The binding site on this DUF6894 family protein, from the Sinorhizobium/Ensifer group, poses a problem of mixed chemistry. A helix and neighboring strands present a patch of aliphatic and aromatic side chains, bordered by aspartates, a glutamate and arginines. A binder has to cover the oily part while leaving each nearby charge either a partner or access to water.

The target sequence is: MRRYLFNIYAAGVVSRDEVGRKYPSDGPAVAYGQRIVDELTKDDDYRDAVIDVITASGRLVARLISSEAPLVYHVGQPTRQVSLH

The starting design, a minibinder of 92 residues, is: MLILEIKINGKTVKEEEFKNEKEAEKFVKKFNKKAKKKHKKYAKKIGGRLMEIPSAEEDLVNKELIVRSLFVIIGEDGIKTVSVKYIIREKQ

Folding the sequences together gives this model.
């Protein structure tokens, strides 16, 4: 059993997984990460979500995007990122 | 005068007026803190955990400040998300 971390990149921010989950190998860990990113990308606001599956030792196992074909979405309206802190 | 609209999973659940942006942002922080506490408690109850994806942007065409929090509840049996969106605009 090895601990895997699922770091989420979406909406211009990084959300690091501080807990992770244990799996016997990389395959099950990647499958779980794929479920997370597919759930996140159901929301149009988070369609660009990416998940890094990383071992606790720091090895990048996979970088995951939605299992659906990527599409380029143009909102036709300019936006800019702001910090609300 | 500003109008704050709060959407949860795409559905408007609250609209409220504020004198200025500072007061609206204060309300947003308070509302989001309560929402985070609620979802963290639920995640713990089902043996899972909560991750939050916060963001903010300014829609320059519609002249809106948009604040978001996506709550991701990660559990053994599945993943659940709660999308909270705060839209702040000038009252016409």
């Amino acid at each position: 059993m090895r601990r895997y971390l699922f770091n989420i990149y979406a909406a211009g921010v990084v959300s690091r997984d501080e807990v992770g989950r244990k799996y016997p190998s990389d395959g099950p860990a990647v499958a779980y990460g794929q479920r997370i990113v597919d759930e996140l990308t159901k929301d149009d606001d988070y369609r660009d979500a990416v998940i890094d599956v990383i071992t606790a030792s720091g090895r990048l196992v996979a970088r995951l995007i939605s299992s659906e074909a990527p599409l380029v979405y143009h909102v036709g309206q300019p936006t800019r990122q702001v910090s609300l802190h | 005068m500003l109008i704050l609209e709060i959407k949860i999973n795409g559905k408007t659940v609250k609209e409220e007026e504020f004198k200025n942006e500072k007061e609206a942002e204060k309300f947003v922080k308070k509302f989001n803190k309560k929402a985070k506490k609620k979802h963290k408690k639920y995640a713990k109850k089902i043996g899972g955990r909560l991750m939050e994806i916060p963001s903010a942007e300014e829609d320059l065409v519609n002249k809106e400040l948009i604040v978001r929090s996506l709550f991701v509840i990660i559990g053994e049996d599945g993943i659940k998300t709660v999308s909270v969106k705060y839209i702040i605009r000038e009252k016409q």

All structures here are computed, and every effect on binding is a judgment drawn from a model's assessment of the predicted interface, with nothing measured.

The binder meets the target mainly through its third, fourth and fifth strands. Binder M51 and I53 lie against target I8, while binder V72, I74 and I79 cover the target helix between Y32 and L40. Around them, binder R49 forms a salt bridge with target D17, and binder R68 and K85 pair with target D45. Each step applies one or more swaps to the working design, the highest-ranked variant up to that point, and is compared with it.

The first step is G78I, in the fifth strand, where the glycine only grazes target Y32 and R35. The swap is predicted to boost binding greatly, and it enters the working design. The new isoleucine itself only brushes target R35, and the gains appear at its neighbors: binder I74 now reaches target I36, and binder T81 settles against target E39 and L40, although binder G75 loses a backbone hydrogen bond to target R21. Glycine is flexible, whereas a beta-branched residue favors an extended backbone, so the likely benefit is a steadier strand that seats nearby side chains better.

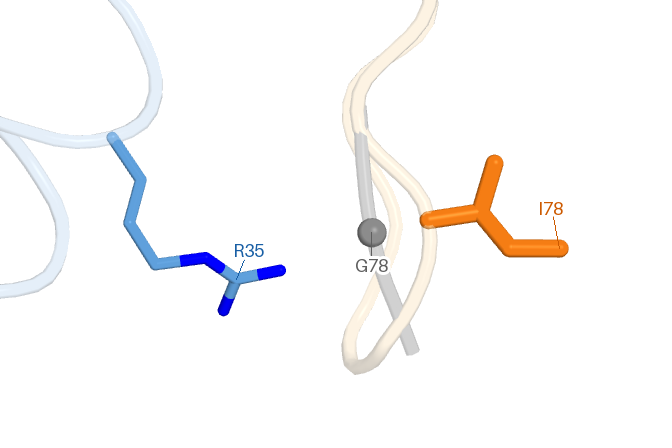
The G78I swap beside target R35, with the old residue in gray, the new side chain in orange and the target in blue. Throughout, dashed lines are the polar contacts of just the one model drawn; a bond that most other predictions lack is treated as absent in the text.

Next, D77E lengthens an acidic side chain in the adjoining binder loop, where the aspartate has a backbone hydrogen bond with target R35. The variant ranks far lower and is set aside. The model cannot place it on the target with confidence, so there are no new contacts to read. Because the charge is unchanged, the cause may lie in how the shorter aspartate suits the turn in this version of the binder.

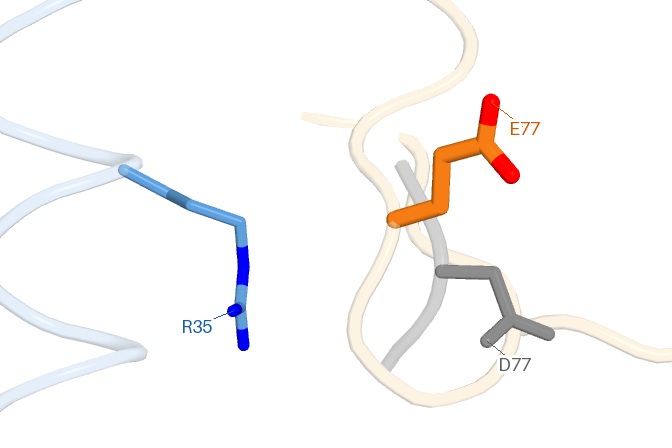
The D77E swap, shown with target R35.

T81K puts a lysine in the fifth strand in place of the threonine that rests on target E39 and L40. The predicted effect is strongly negative, and T81 stays. No dependable bound arrangement emerges. A lysine near a glutamate can look attractive, but this swap also removes a compact, strand-favoring residue and brings a charge close to a leucine, which plausibly costs more than an ion pair could repay.

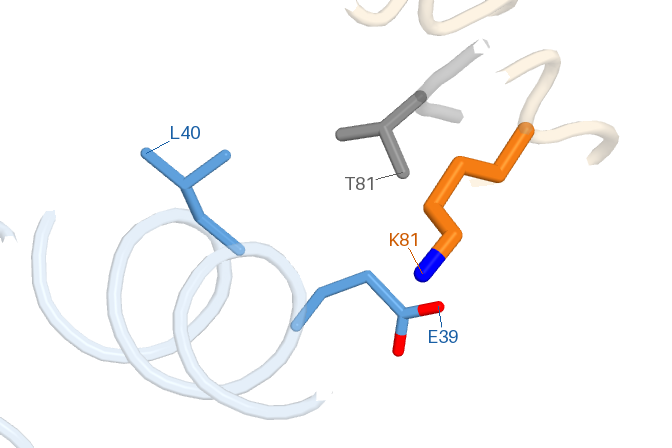
The T81K swap next to target E39 and L40.

The step I74M/K80R changes two binder residues: I74 lies against target Y32 and I36, and K80 has only a glancing contact with target E39. Together the swaps are predicted to diminish binding sharply, and neither is kept. The position of the binder becomes uncertain. Flexible methionine may fit the helix less well than isoleucine, but its effect cannot be separated from that of the arginine.

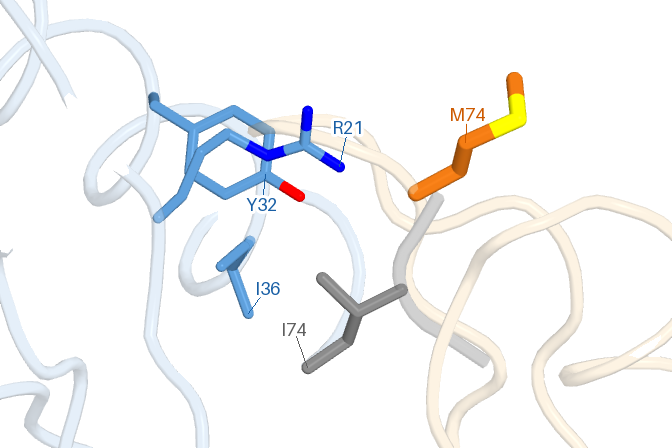
The I74M swap, overlaid on the earlier design's pose, with target R21, Y32 and I36.

In I79E/S83A, the isoleucine being replaced nestles among target Y32, R35, I36 and E39, and the serine makes a hydrogen bond to target D43. This pair ranks far below the working design and is dropped. With no reliable complex to inspect, chemistry suggests two possible causes. Glutamate brings a charge into a largely nonpolar contact close to target E39, and alanine lacks the hydroxyl that bonded to target D43.

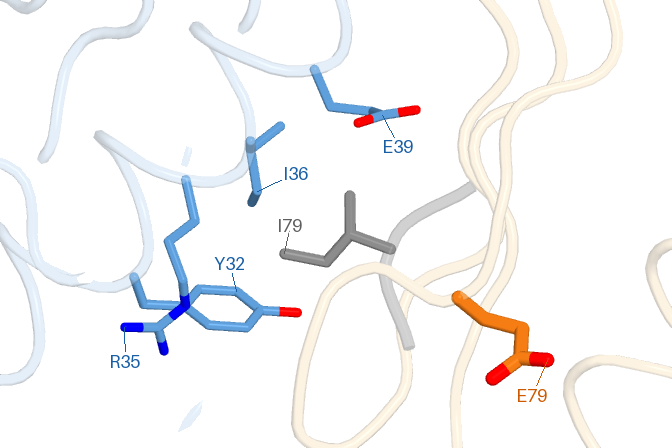
The I79E swap among target Y32, R35, I36 and E39.

R49V/I79L exchanges that same helix-facing isoleucine for its isomer. It also replaces binder R49, which pairs with target D17 and lies along V19 and G20, near the like charge of target R21. Predicted binding falls steeply, so the working design is unchanged. The model finds no convincing placement. Valine would relieve any repulsion from target R21 but forfeits the salt bridge, while leucine alters the shape offered to the helix, and either could be responsible.

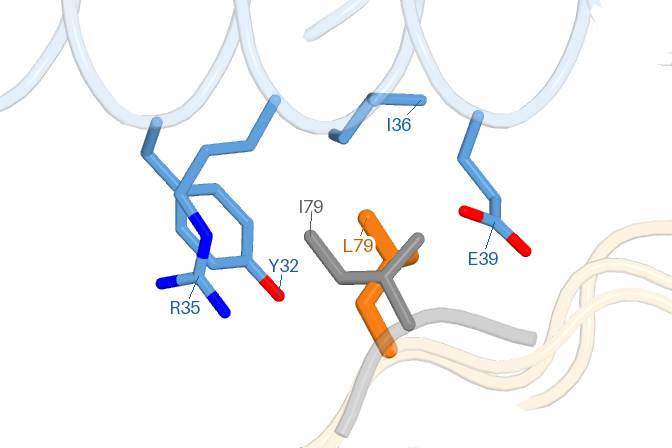
The I79L swap with target Y32, R35, I36 and E39.

V72I/V84I adds one carbon to each of two binder valines. V72 touches target L40, whereas V84 has no consistent contact with the target. The predicted effect is large and negative, and both valines remain. The bound geometry is unresolved. Crowding at position 72 is a reasonable guess, though an effect of position 84 on the binder's own fold cannot be excluded.

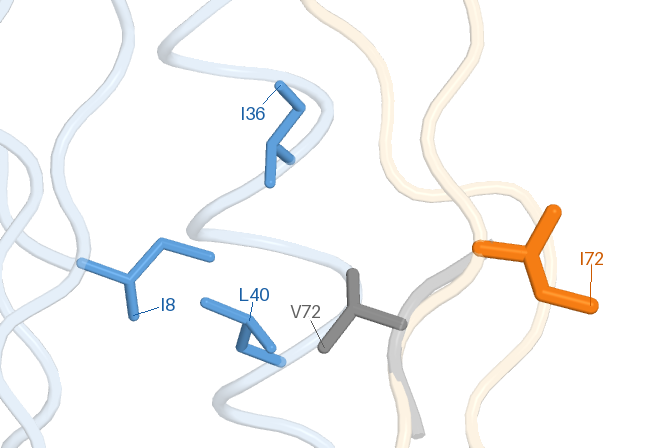
The V72I swap, superimposed on the earlier design's pose, with target I8, I36 and L40.

R68Q puts a neutral amide in the fourth strand, where the arginine leans on target D45 and forms a salt bridge with it. The variant ranks much lower and is not carried forward. It yields no trustworthy pose. Glutamine is shorter and uncharged, so the likely loss is the arginine's particular grip on that carboxylate.

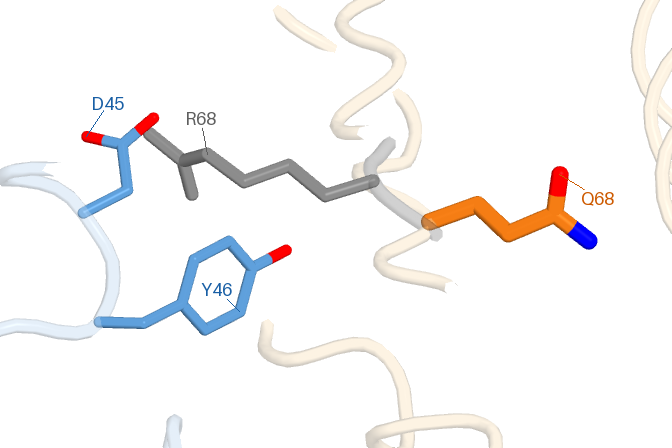
The R68Q swap, overlaid on the earlier design's pose, near target D45 and Y46.

With D77W, a large aromatic residue replaces the loop aspartate and its backbone link to target R35 is put to the test. The swap is predicted to diminish binding greatly, and D77 is retained. The model does not settle on a complex. As with glutamate, the loop may be sensitive to losing aspartate in the current working design, but a backbone contact alone does not explain why.

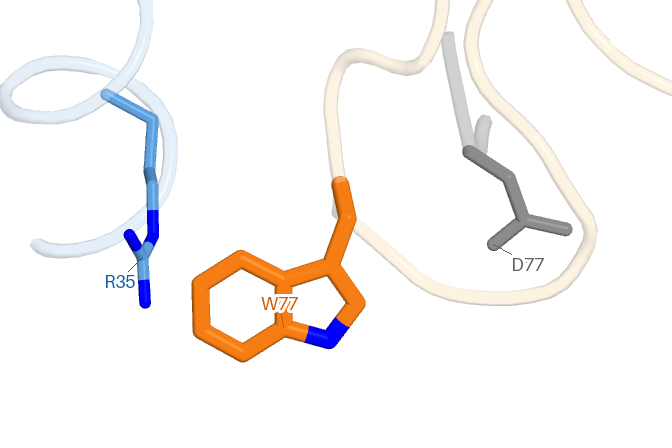
The D77W swap beside target R35.

R68S/D77Q places neutral polar residues at both of those binder positions, replacing the arginine paired with target D45 and the aspartate whose backbone bond goes to target R35. This variant also ranks far lower and is discarded. Its contacts cannot be read with confidence. The result agrees with the single swaps at these sites, without showing how much each contributes here.

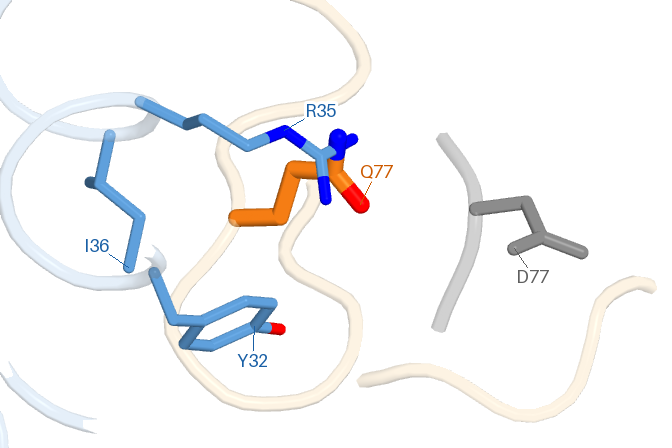
The D77Q swap, placed on the earlier design's pose, with target Y32, R35 and I36.

Over in the third strand, I53V trims one carbon from a side chain that sits against target I8 and A10. The predicted effect is positive, and V53 joins the working design. Valine touches the same target residues, so the contacts do not account for the gain. Perhaps the smaller side chain fits more comfortably while keeping the beta branching that suits a strand.

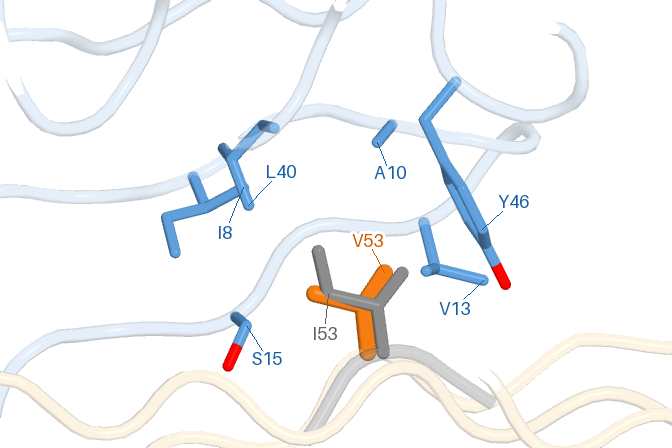
The I53V swap with target I8, A10 and surrounding residues.

E25I/I74L combines a swap in the binder's first helix, where E25 makes no lasting target contact, with one at the isoleucine lying on target Y32 and I36. The pair ranks higher, and both swaps are carried forward. Binder I25 remains out of steady contact, and L74 keeps target I36 but no longer rests on Y32. Leucine may fit this spot better, or I25 may help the binder's own structure. The contacts offer no clear explanation, and neither swap can take the credit alone.

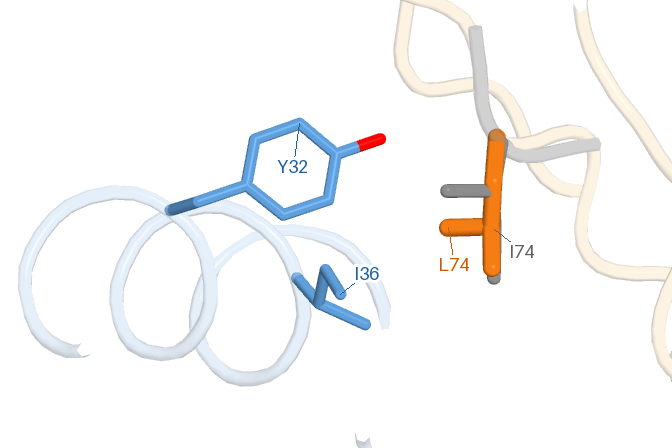
The I74L swap beside target Y32 and I36.

R49H/D77W replaces the arginine that pairs with target D17 and lies along V19 and G20, together with the loop aspartate linked through the backbone to target R35. Predicted binding is essentially unchanged, and the working design stays as it is. Binder H49 makes a hydrogen bond to target D17 and still touches V19, while W77 preserves the backbone bond. Binder M51 also gains contact with target R16, and binder R68 with the side of target D45. Since D77W alone fared so poorly earlier, its effect seems to depend on context, whether that is H49 or the swaps adopted in between.

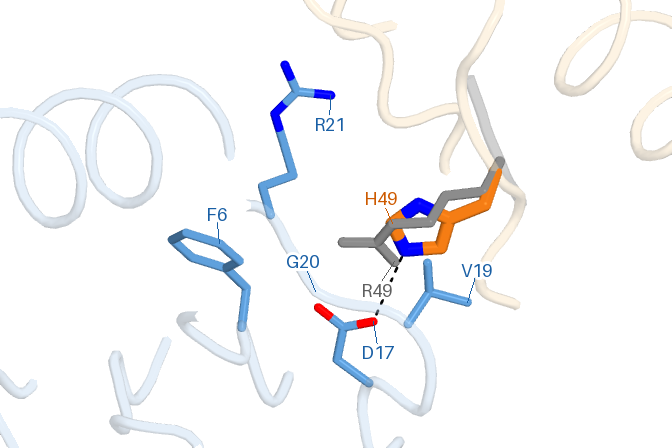
The R49H swap with target F6, D17, V19, G20 and R21.

S55T adds a methyl group to a third-strand serine that just skims target A11 and V13. The variant ranks far lower, so the serine stays. No well-defined complex is predicted, and such light contacts do little to explain so large a drop. There may be too little room for a branched side chain here.

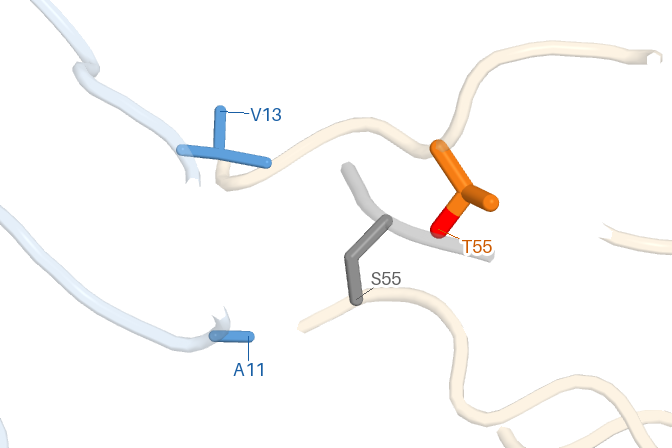
The S55T swap, overlaid on the earlier design's pose, near target A11 and V13.

E76W changes a binder loop glutamate that lies against target R21 and has a backbone hydrogen bond with target R35. The predicted effect is strongly negative, and the swap is left behind. The binder's placement is again in doubt. Tryptophan removes a negative charge from an arginine-lined region and adds considerable bulk, either of which could unsettle the loop.

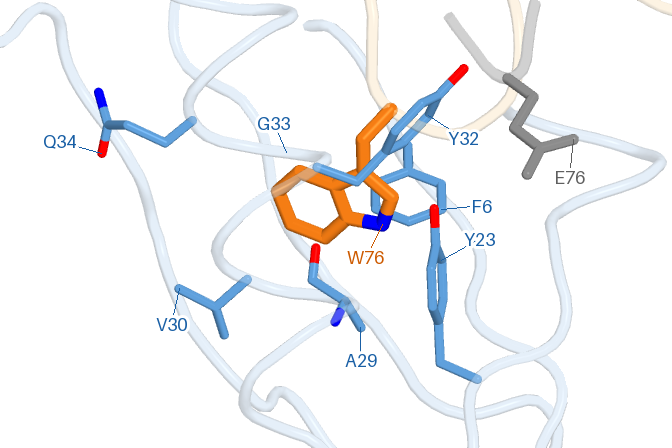
The E76W swap, shown with target residues including F6, Y23, A29 and Y32.

R68K exchanges one positive side chain for another at the binder's salt bridge with target D45. It is predicted to diminish binding markedly, and R68 is kept. The model gives no secure pose for the variant. Taken with the glutamine and serine variants, this suggests that charge alone is insufficient, and that arginine's reach or its flat, hydrogen-bonding guanidinium group matters.

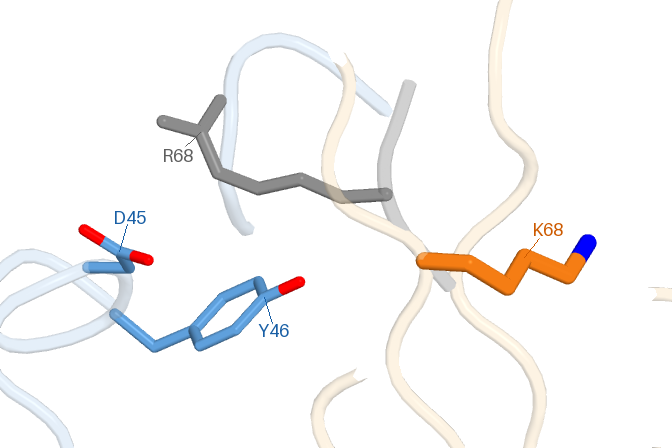
The R68K swap, superimposed on the earlier design's pose, with target D45 and Y46.

The best design of the series carries E25I/I53V/I74L/G78I. It ranks far higher than the start, and its interface is predicted with confidence.

Its sequence is: MLILEIKINGKTVKEEEFKNEKEAIKFVKKFNKKAKKKHKKYAKKIGGRLMEVPSAEEDLVNKELIVRSLFVILGEDIIKTVSVKYIIREKQ

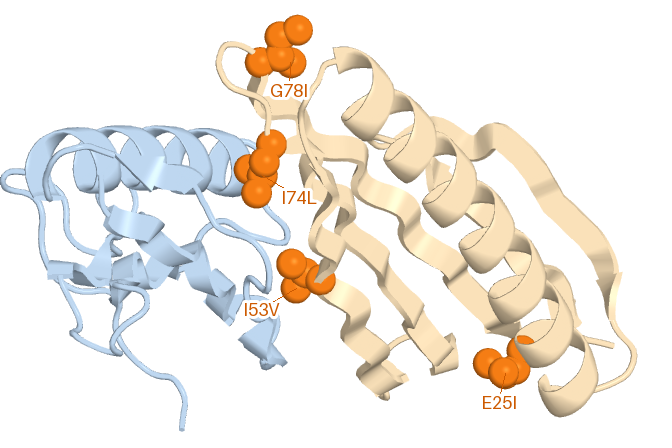
The whole final complex, with the target in pale blue, the binder in pale orange and the side chains of E25I/I53V/I74L/G78I as orange spheres.

For this target, the predictions favor a sheet with a closely fitted nonpolar center. Binder M51 and a compact V53 cover the region around target I8, and binder L70 meets target Y46. Binder V72, L74, I79 and a small, uncharged T81 line the target helix. Isoleucine is strongly preferred to glycine at binder position 78, probably because it supports the strand.

Around that center, the favored design supplies specific polar partners. Binder R68 and K85 face target D45, the hydroxyl of binder S83 meets target D43, and binder position 49 engages target D17, through arginine or possibly histidine. Backbone hydrogen bonds tie binder E52 to target S15, and the binder loop from G75 to D77 to target Y32 and R35. Glutamate at 76 and aspartate at 77 are the safest choices in that loop, although 77 accepts tryptophan in one setting.

The predictions argue against replacing binder R68, even with lysine, and against lysine at 81, tryptophan at 76 or threonine at 55. Changing I79 or enlarging V72 also looks risky, on the weaker evidence of paired swaps. Chemical similarity is a poor guide to safety at this site, where a difference of a single carbon can move predicted binding in either direction.